Edits to a minibinder against an actinomycete exoribonuclease

The target was a 3'-5' exoribonuclease from Actinomycetes, or possibly one domain of it. Enzymes of this kind trim RNA from its 3' end.

Target sequence: MRRYFYDTEFIEDGTTIDLVSIGVVDETGREFYAVSTEFDGSRAIPWVKRNVLDKLPPPADKAWRSRAQIRTSLLDFLTAPGEEVQLWAWIAAYDHVVLCQLWGAMPALAKPVPRFTHELKQRWEDAGSPPLPPKSPDAHDALVDARHGLAVWRSLTT

The design to be edited was a helical minibinder of 81 residues.

Starting sequence: SADERDKALVAKFLRQHGGNLNAEDRLHFLALLAVLDYLRRGGSLDEVQAEIDGDSDEDRKPRRNALRAQVAFLREERAKQ

The site on the target ran from Thr37 to Gln69 and consisted largely of two loops, Thr37 to Asp40 and Leu56 to Ser66, with helical residues alongside. It mixed nonpolar side chains such as Phe39, Pro59 and Trp64 with charged ones such as Asp40, Lys49 and Arg65.

All structures and outcomes here were model predictions, and none came from an experiment. A script made each candidate by editing the best binder so far, called the parent sequence, and the candidate was compared with that parent.

The first candidate was Ala34Val + Arg63Glu + Leu67Phe. Ala34 in helix 2 had rested on the target's Pro59 and Trp64. In helix 4, Arg63 had touched target Trp64 and hydrogen-bonded to the Pro59 backbone, while Leu67 lay against target Pro59 and Ala60. Predicted affinity was far lower. No reliable placement emerged, so crowding by two bulkier side chains, or an acid beside the tryptophan, remained conjecture.

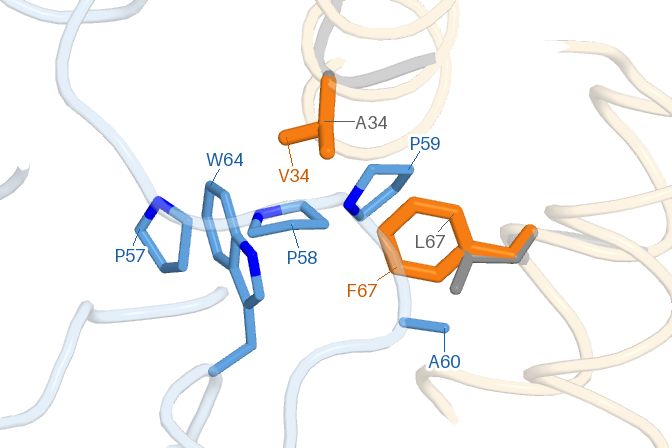
Ala34Val and Leu67Phe overlaid on the earlier pose near target Pro59, Ala60 and Trp64, with old side chains gray, new ones orange and target residues blue. Throughout, dashed lines are the polar contacts of just the one model drawn; the text counts only contacts that most of the models share.

Ala34Gly + Arg41Trp changed the same alanine, along with a helix 2 arginine that had hydrogen-bonded to the backbone of target Asp54. This candidate ranked far worse and could not be docked with confidence. Glycine tends to loosen a helix, and tryptophan lacks arginine's flexible, charged tip, so either could have been responsible.

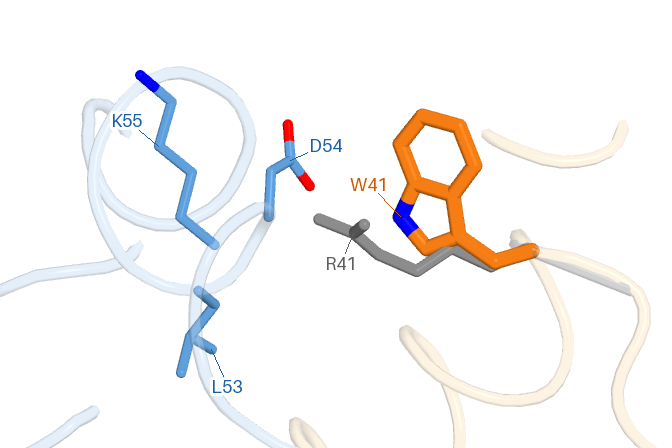
Arg41Trp overlaid on the earlier pose beside target Leu53, Asp54 and Lys55.

Next came Leu30Ala + Arg41Lys. Leu30, in helix 2, had covered target Thr37 and Phe39, and Arg41 had its backbone bond to target Asp54. Predicted affinity was about the same, and the parent stayed. Ala30 still touched Phe39, while Lys41 bonded to the target backbone at both Asp54 and Leu56. Both replacements kept the original chemical character, which may explain the tolerance.

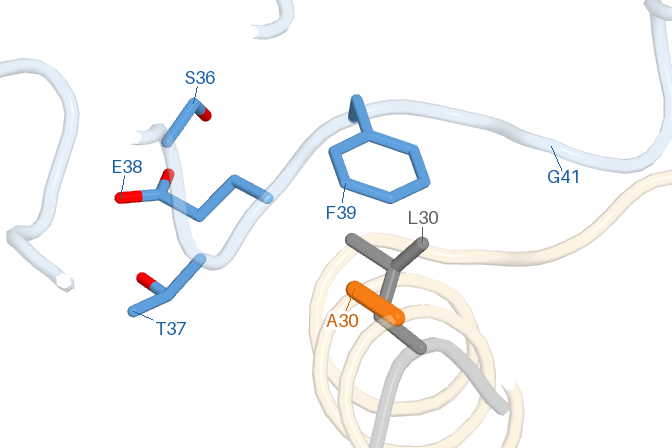
Leu30Ala near target Thr37 and Phe39.

In Asp25Glu + Arg63Phe, the helix 2 aspartate had made no lasting contact, whereas Arg63 had engaged target Trp64 and the Pro59 backbone. The candidate was predicted to bind more tightly and became the parent sequence. Phe63 lay against target Thr37 and Trp64, and Glu25 made no steady contact. The binder's Asp57 gained a salt bridge to target Arg65, and its Asp59 exchanged a hydrogen bond to target Gln69 for bonds to Ser66. An aromatic ring beside the tryptophan was the likelier cause, though it was not tested alone.

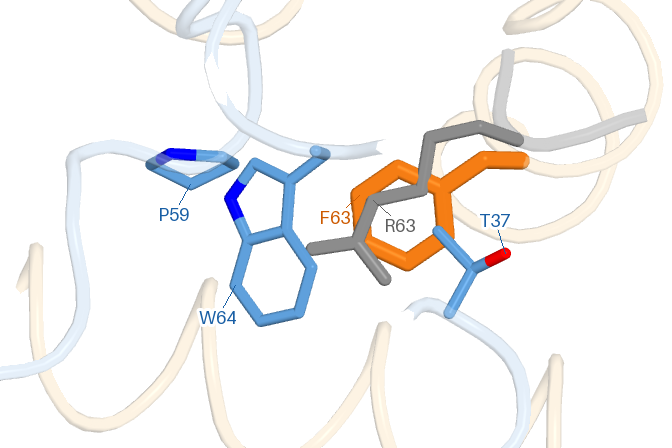
Arg63Phe among target Thr37, Pro59 and Trp64.

Leu21Phe + Leu33Phe enlarged a loop residue that had grazed target Asp40 and Ser42, and a helix 2 residue that had met target Leu53. It ranked far worse. Phe21 touched Ser42 and Phe33 still met Leu53, so the contacts did not explain the drop.

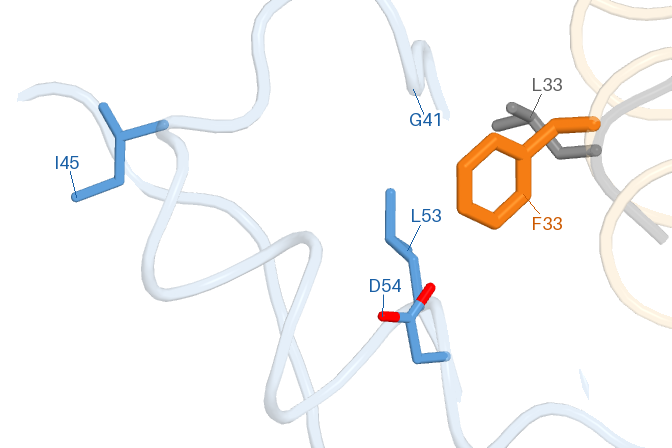
Leu33Phe near target Ile45 and Leu53.

Arg60Pro + Phe63Leu altered helix 4. Arg60 had lain against target Lys62 and Trp64, bonding to the Lys62 backbone despite the like charge of nearby Arg65, and Phe63 had covered target Thr37 and Trp64. Predicted affinity fell sharply, and the model found no dependable pose. Losing the arginine's contacts, losing the aromatic ring or distorting the helix could each have contributed.

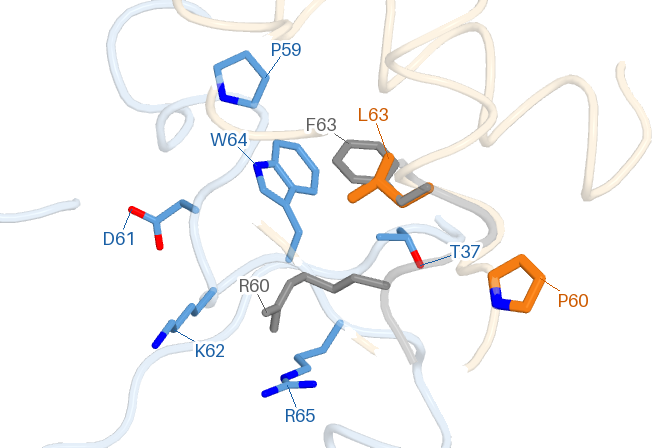
Arg60Pro and Phe63Leu overlaid on the earlier pose near target Thr37, Lys62 and Trp64.

Gly19Ala + Leu27Ile + Leu30Lys followed. Gly19 in helix 1 had only brushed target Ser42, Leu27 in helix 2 had touched target Thr37, and Leu30 had covered both Thr37 and Phe39. Binding was predicted to be much weaker, with the placement uncertain. A charge against the nonpolar Phe39 ring was one plausible cost.

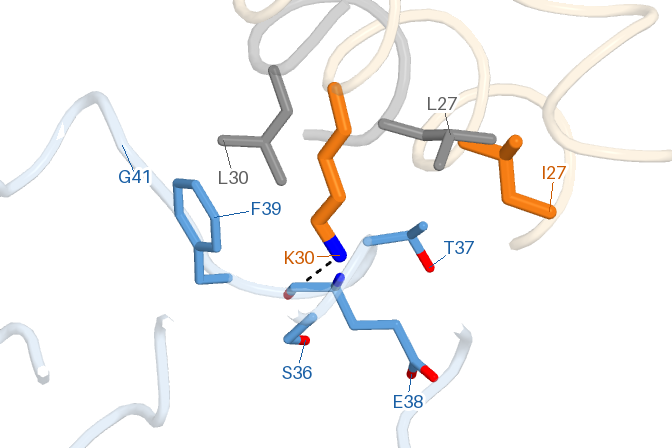
Leu27Ile and Leu30Lys beside target Thr37, Glu38 and Phe39.

Leu30Lys + Leu67Met + Gln70Phe paired that lysine with edits in helix 4, where Leu67 had touched target Pro59 and Gln70 had no regular partner. It ranked far below the parent and yielded no trustworthy complex. The repeat added suspicion to Lys30 without isolating it.

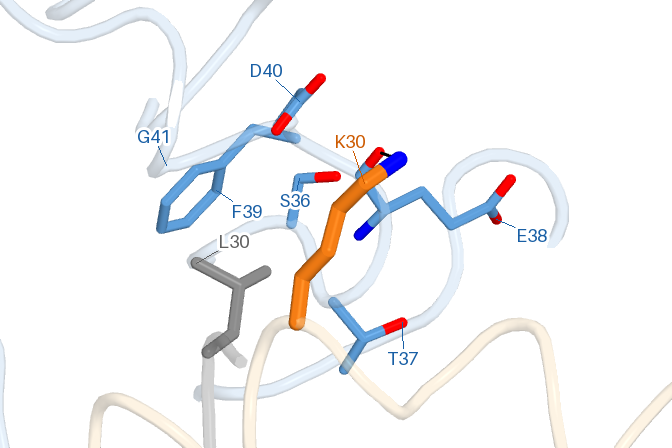
Leu30Lys near target Thr37, Phe39 and Asp40.

Arg26Tyr + Arg60Trp replaced two arginines with aromatics. Arg26 in helix 2 had formed a salt bridge with target Asp40, and Arg60 had held the target loop at Lys62 and Trp64. The pair was predicted to bind much more weakly, and its position was unresolved. Rigid rings probably could not reproduce the arginines' polar contacts.

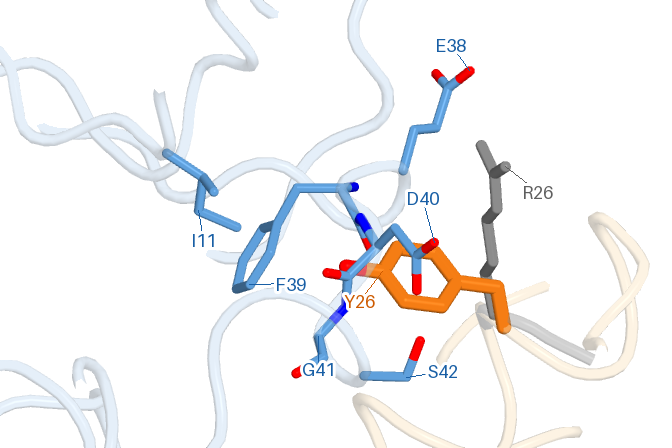
Arg26Tyr overlaid on the earlier pose near target Glu38, Asp40 and Ser42.

In Leu30Lys + Asp37Tyr, Leu30 had again sat on target Thr37 and Phe39, while Asp37 in helix 2 had pressed against the like-charged target Asp54. Predicted affinity was far lower, without a credible pose. Any relief of repulsion was apparently outweighed by the lysine or the tyrosine's bulk.

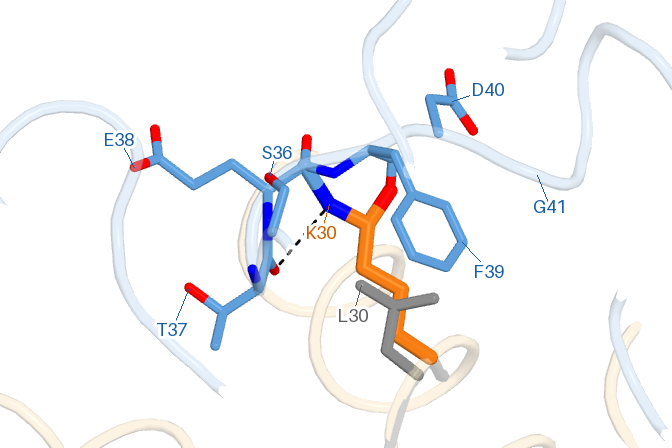
Leu30Lys beside the target stretch from Ser36 to Gly41.

Leu21Phe + Leu27Ile + Ala34Pro changed residues that had, respectively, skimmed target Asp40 and Ser42, touched target Thr37, and rested on target Pro59 and Trp64. Predicted affinity was higher, and this became the parent sequence. The binder shifted: Pro34 lay on Trp64, Ile27 moved to target Glu38, and Phe21 had no steady contact. Binder Asp3 gained a salt bridge to target Lys49, Lys7 reached target Ser42, and His28 hydrogen-bonded to target Thr37, while binder Arg26 lost its bridge to Asp40. Proline may have reshaped helix 2 and suited the tryptophan ring, but the credit belonged to the trio. Its other two edits had each appeared in poorer candidates, so an edit could not be judged apart from its companions.

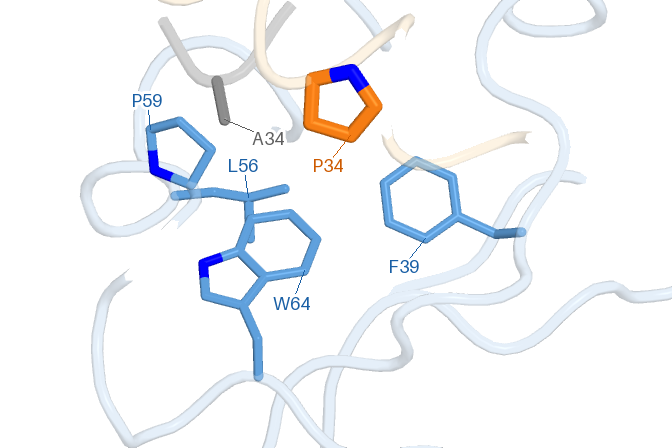
Ala34Pro among target Phe39, Leu56, Pro59 and Trp64.

His28Tyr + Asp37Glu + Asp57Pro came next. His28 in helix 2 had bonded to target Thr37 and touched Ser66, Asp37 had hardly reached target Leu53, and the loop residue Asp57 had paired with target Arg65. The candidate ranked much worse, with no settled placement. Disrupting two polar links at once was a reasonable explanation.

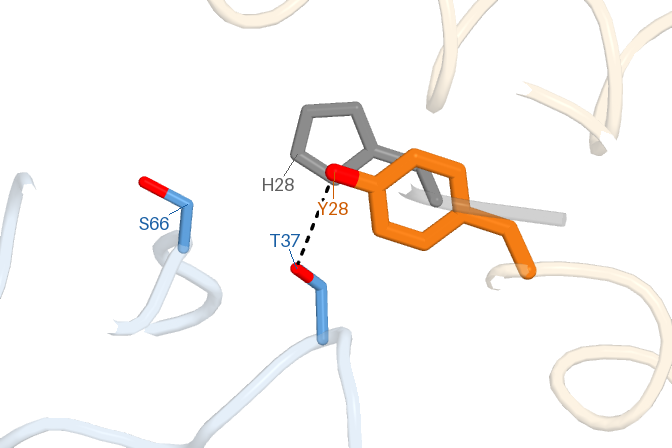
His28Tyr beside target Thr37 and Ser66.

For Leu30Lys + Val48Ile, Leu30 now started against target Asp40, and Val48 in helix 3 against target Pro59. Much weaker binding was predicted. Lys30 formed a salt bridge with Asp40 and Ile48 stayed on Pro59, but binder Asp57 lost its bridge to target Arg65. The new charge pair evidently did not compensate for whatever the edits disturbed.

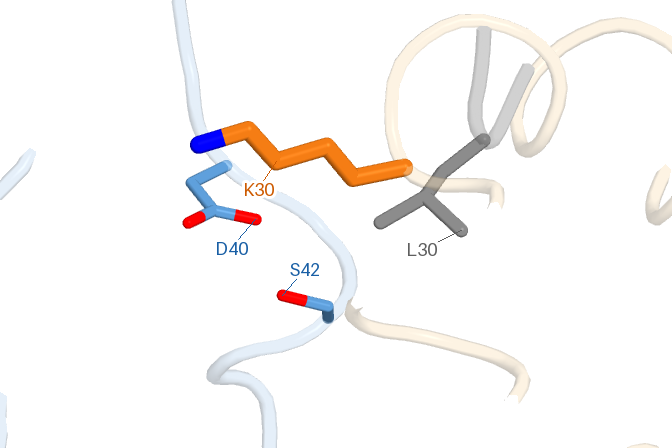
Leu30Lys near target Asp40 and Ser42, with the old binder overlaid on the new pose.

Leu30Lys + Glu51Leu replaced the leucine on target Asp40 and a helix 3 glutamate that had touched target Ala60. Predicted affinity dropped steeply, and no convincing pose formed. With different companions giving the same result, the lysine looked like a common cause.

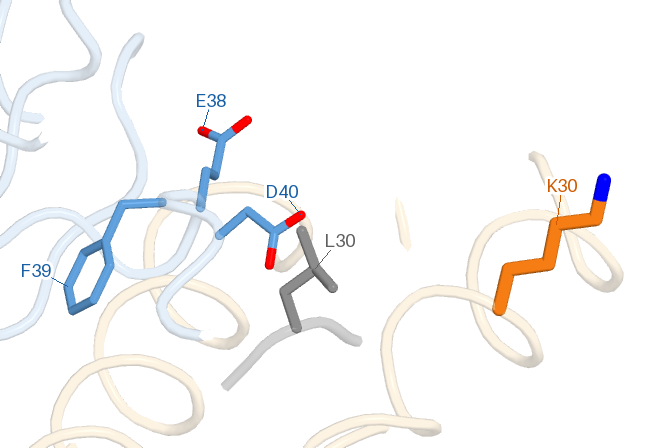
Leu30Lys overlaid on the earlier pose near target Glu38, Phe39 and Asp40.

Leu30Asn + Asp37Tyr put a neutral amide where leucine had met target Asp40, and a ring where aspartate had grazed target Leu53. It ranked far worse. In a shifted pose, Asn30 bonded to the backbone of target Thr37 and Phe39, and Tyr37 touched target Asp54. Binder Asp3, Lys7 and His28 lost the links they had gained, which may have cost more than the new bonds returned.

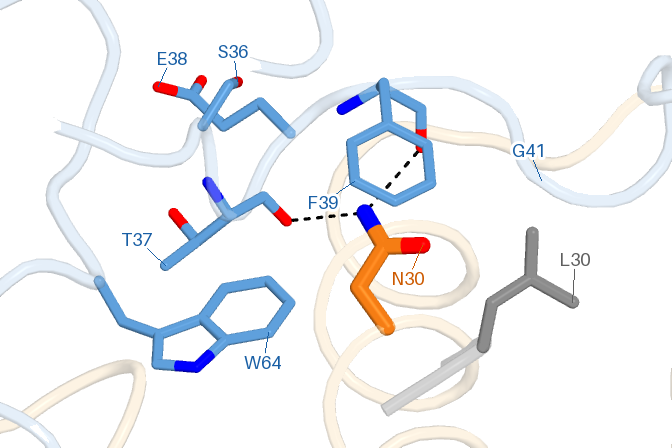
Leu30Asn near target Thr37 and Phe39, with the old binder overlaid on the new pose.

Asp57Val + Asp59Glu edited the residue paired with target Arg65 and a helix 4 residue whose backbone had bonded to target Gln69. The candidate was predicted to bind far more weakly and had no reliable pose. Valine could not form the salt bridge, a likely contributor.

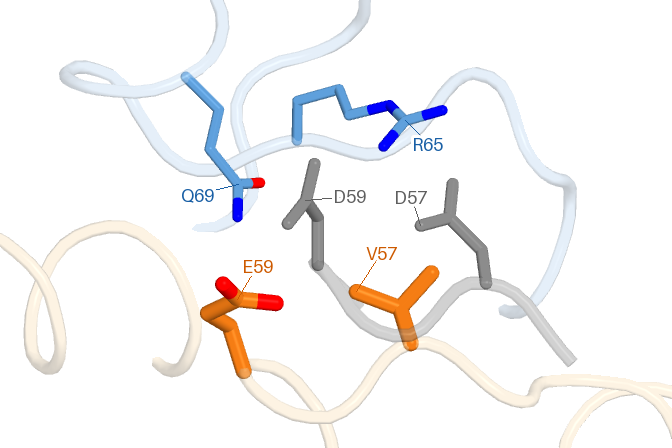
Asp57Val and Asp59Glu overlaid on the earlier pose near target Arg65 and Gln69.

Val48Ile + Leu67Met made conservative changes to residues that had touched target Pro59 and Ala60, respectively. Predicted affinity was far lower. Both new side chains lay on Pro59 and the binder shifted, regaining its Arg26 bridge to target Asp40 but losing its Asp3 bridge to target Lys49 and contacts from Lys7 and Ile27. The fit around Pro59 seemed to leave little room for longer side chains.

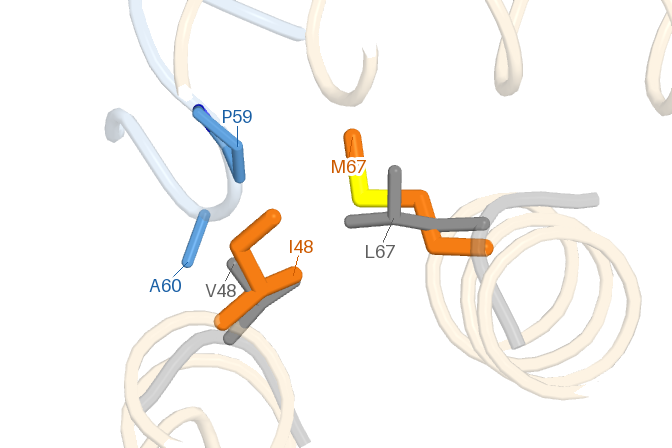
Val48Ile and Leu67Met near target Pro59 and Ala60, with the old binder overlaid on the new pose.

The best design overall carried Leu21Phe + Asp25Glu + Leu27Ile + Ala34Pro + Arg63Phe. It ranked far better than the start, and its interface was predicted with confidence.

Final sequence: SADERDKALVAKFLRQHGGNFNAEERIHFLALLPVLDYLRRGGSLDEVQAEIDGDSDEDRKPFRNALRAQVAFLREERAKQ

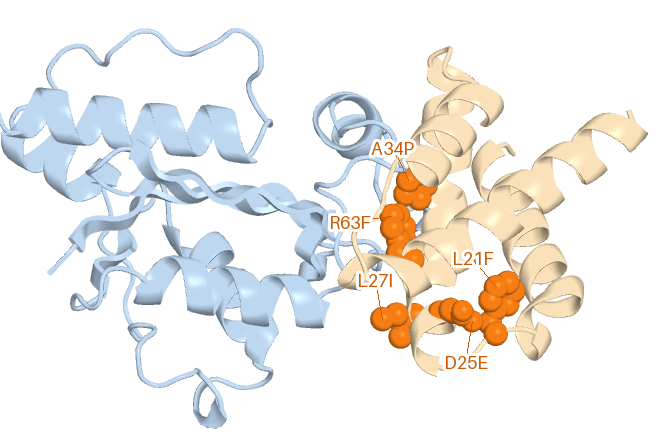
The final complex, with the target pale blue, the binder pale orange and side chains that differ from the start shown as orange spheres.

The predictions favored close nonpolar cover of the target's Pro58 to Trp64 stretch. Binder Pro34 and aromatic Phe63 sat on Trp64, Val35, Tyr38 and Val48 on Pro59, and Leu67 on Ala60. Around this patch they favored acids at binder positions 3 and 57 facing target Lys49 and Arg65, His28 bonding to target Thr37, and long basic side chains at binder positions 41 and 60 reaching the target backbone. Binder position 30 fared best with leucine or alanine.

The changes to avoid, inferred from combined edits, were lysine or asparagine at binder position 30, larger or longer side chains at 33, 37, 48 and 67, and loss of Asp57, Arg60 or Phe63. Preserving the overall fit appeared to matter more than adding any single salt bridge or hydrogen bond.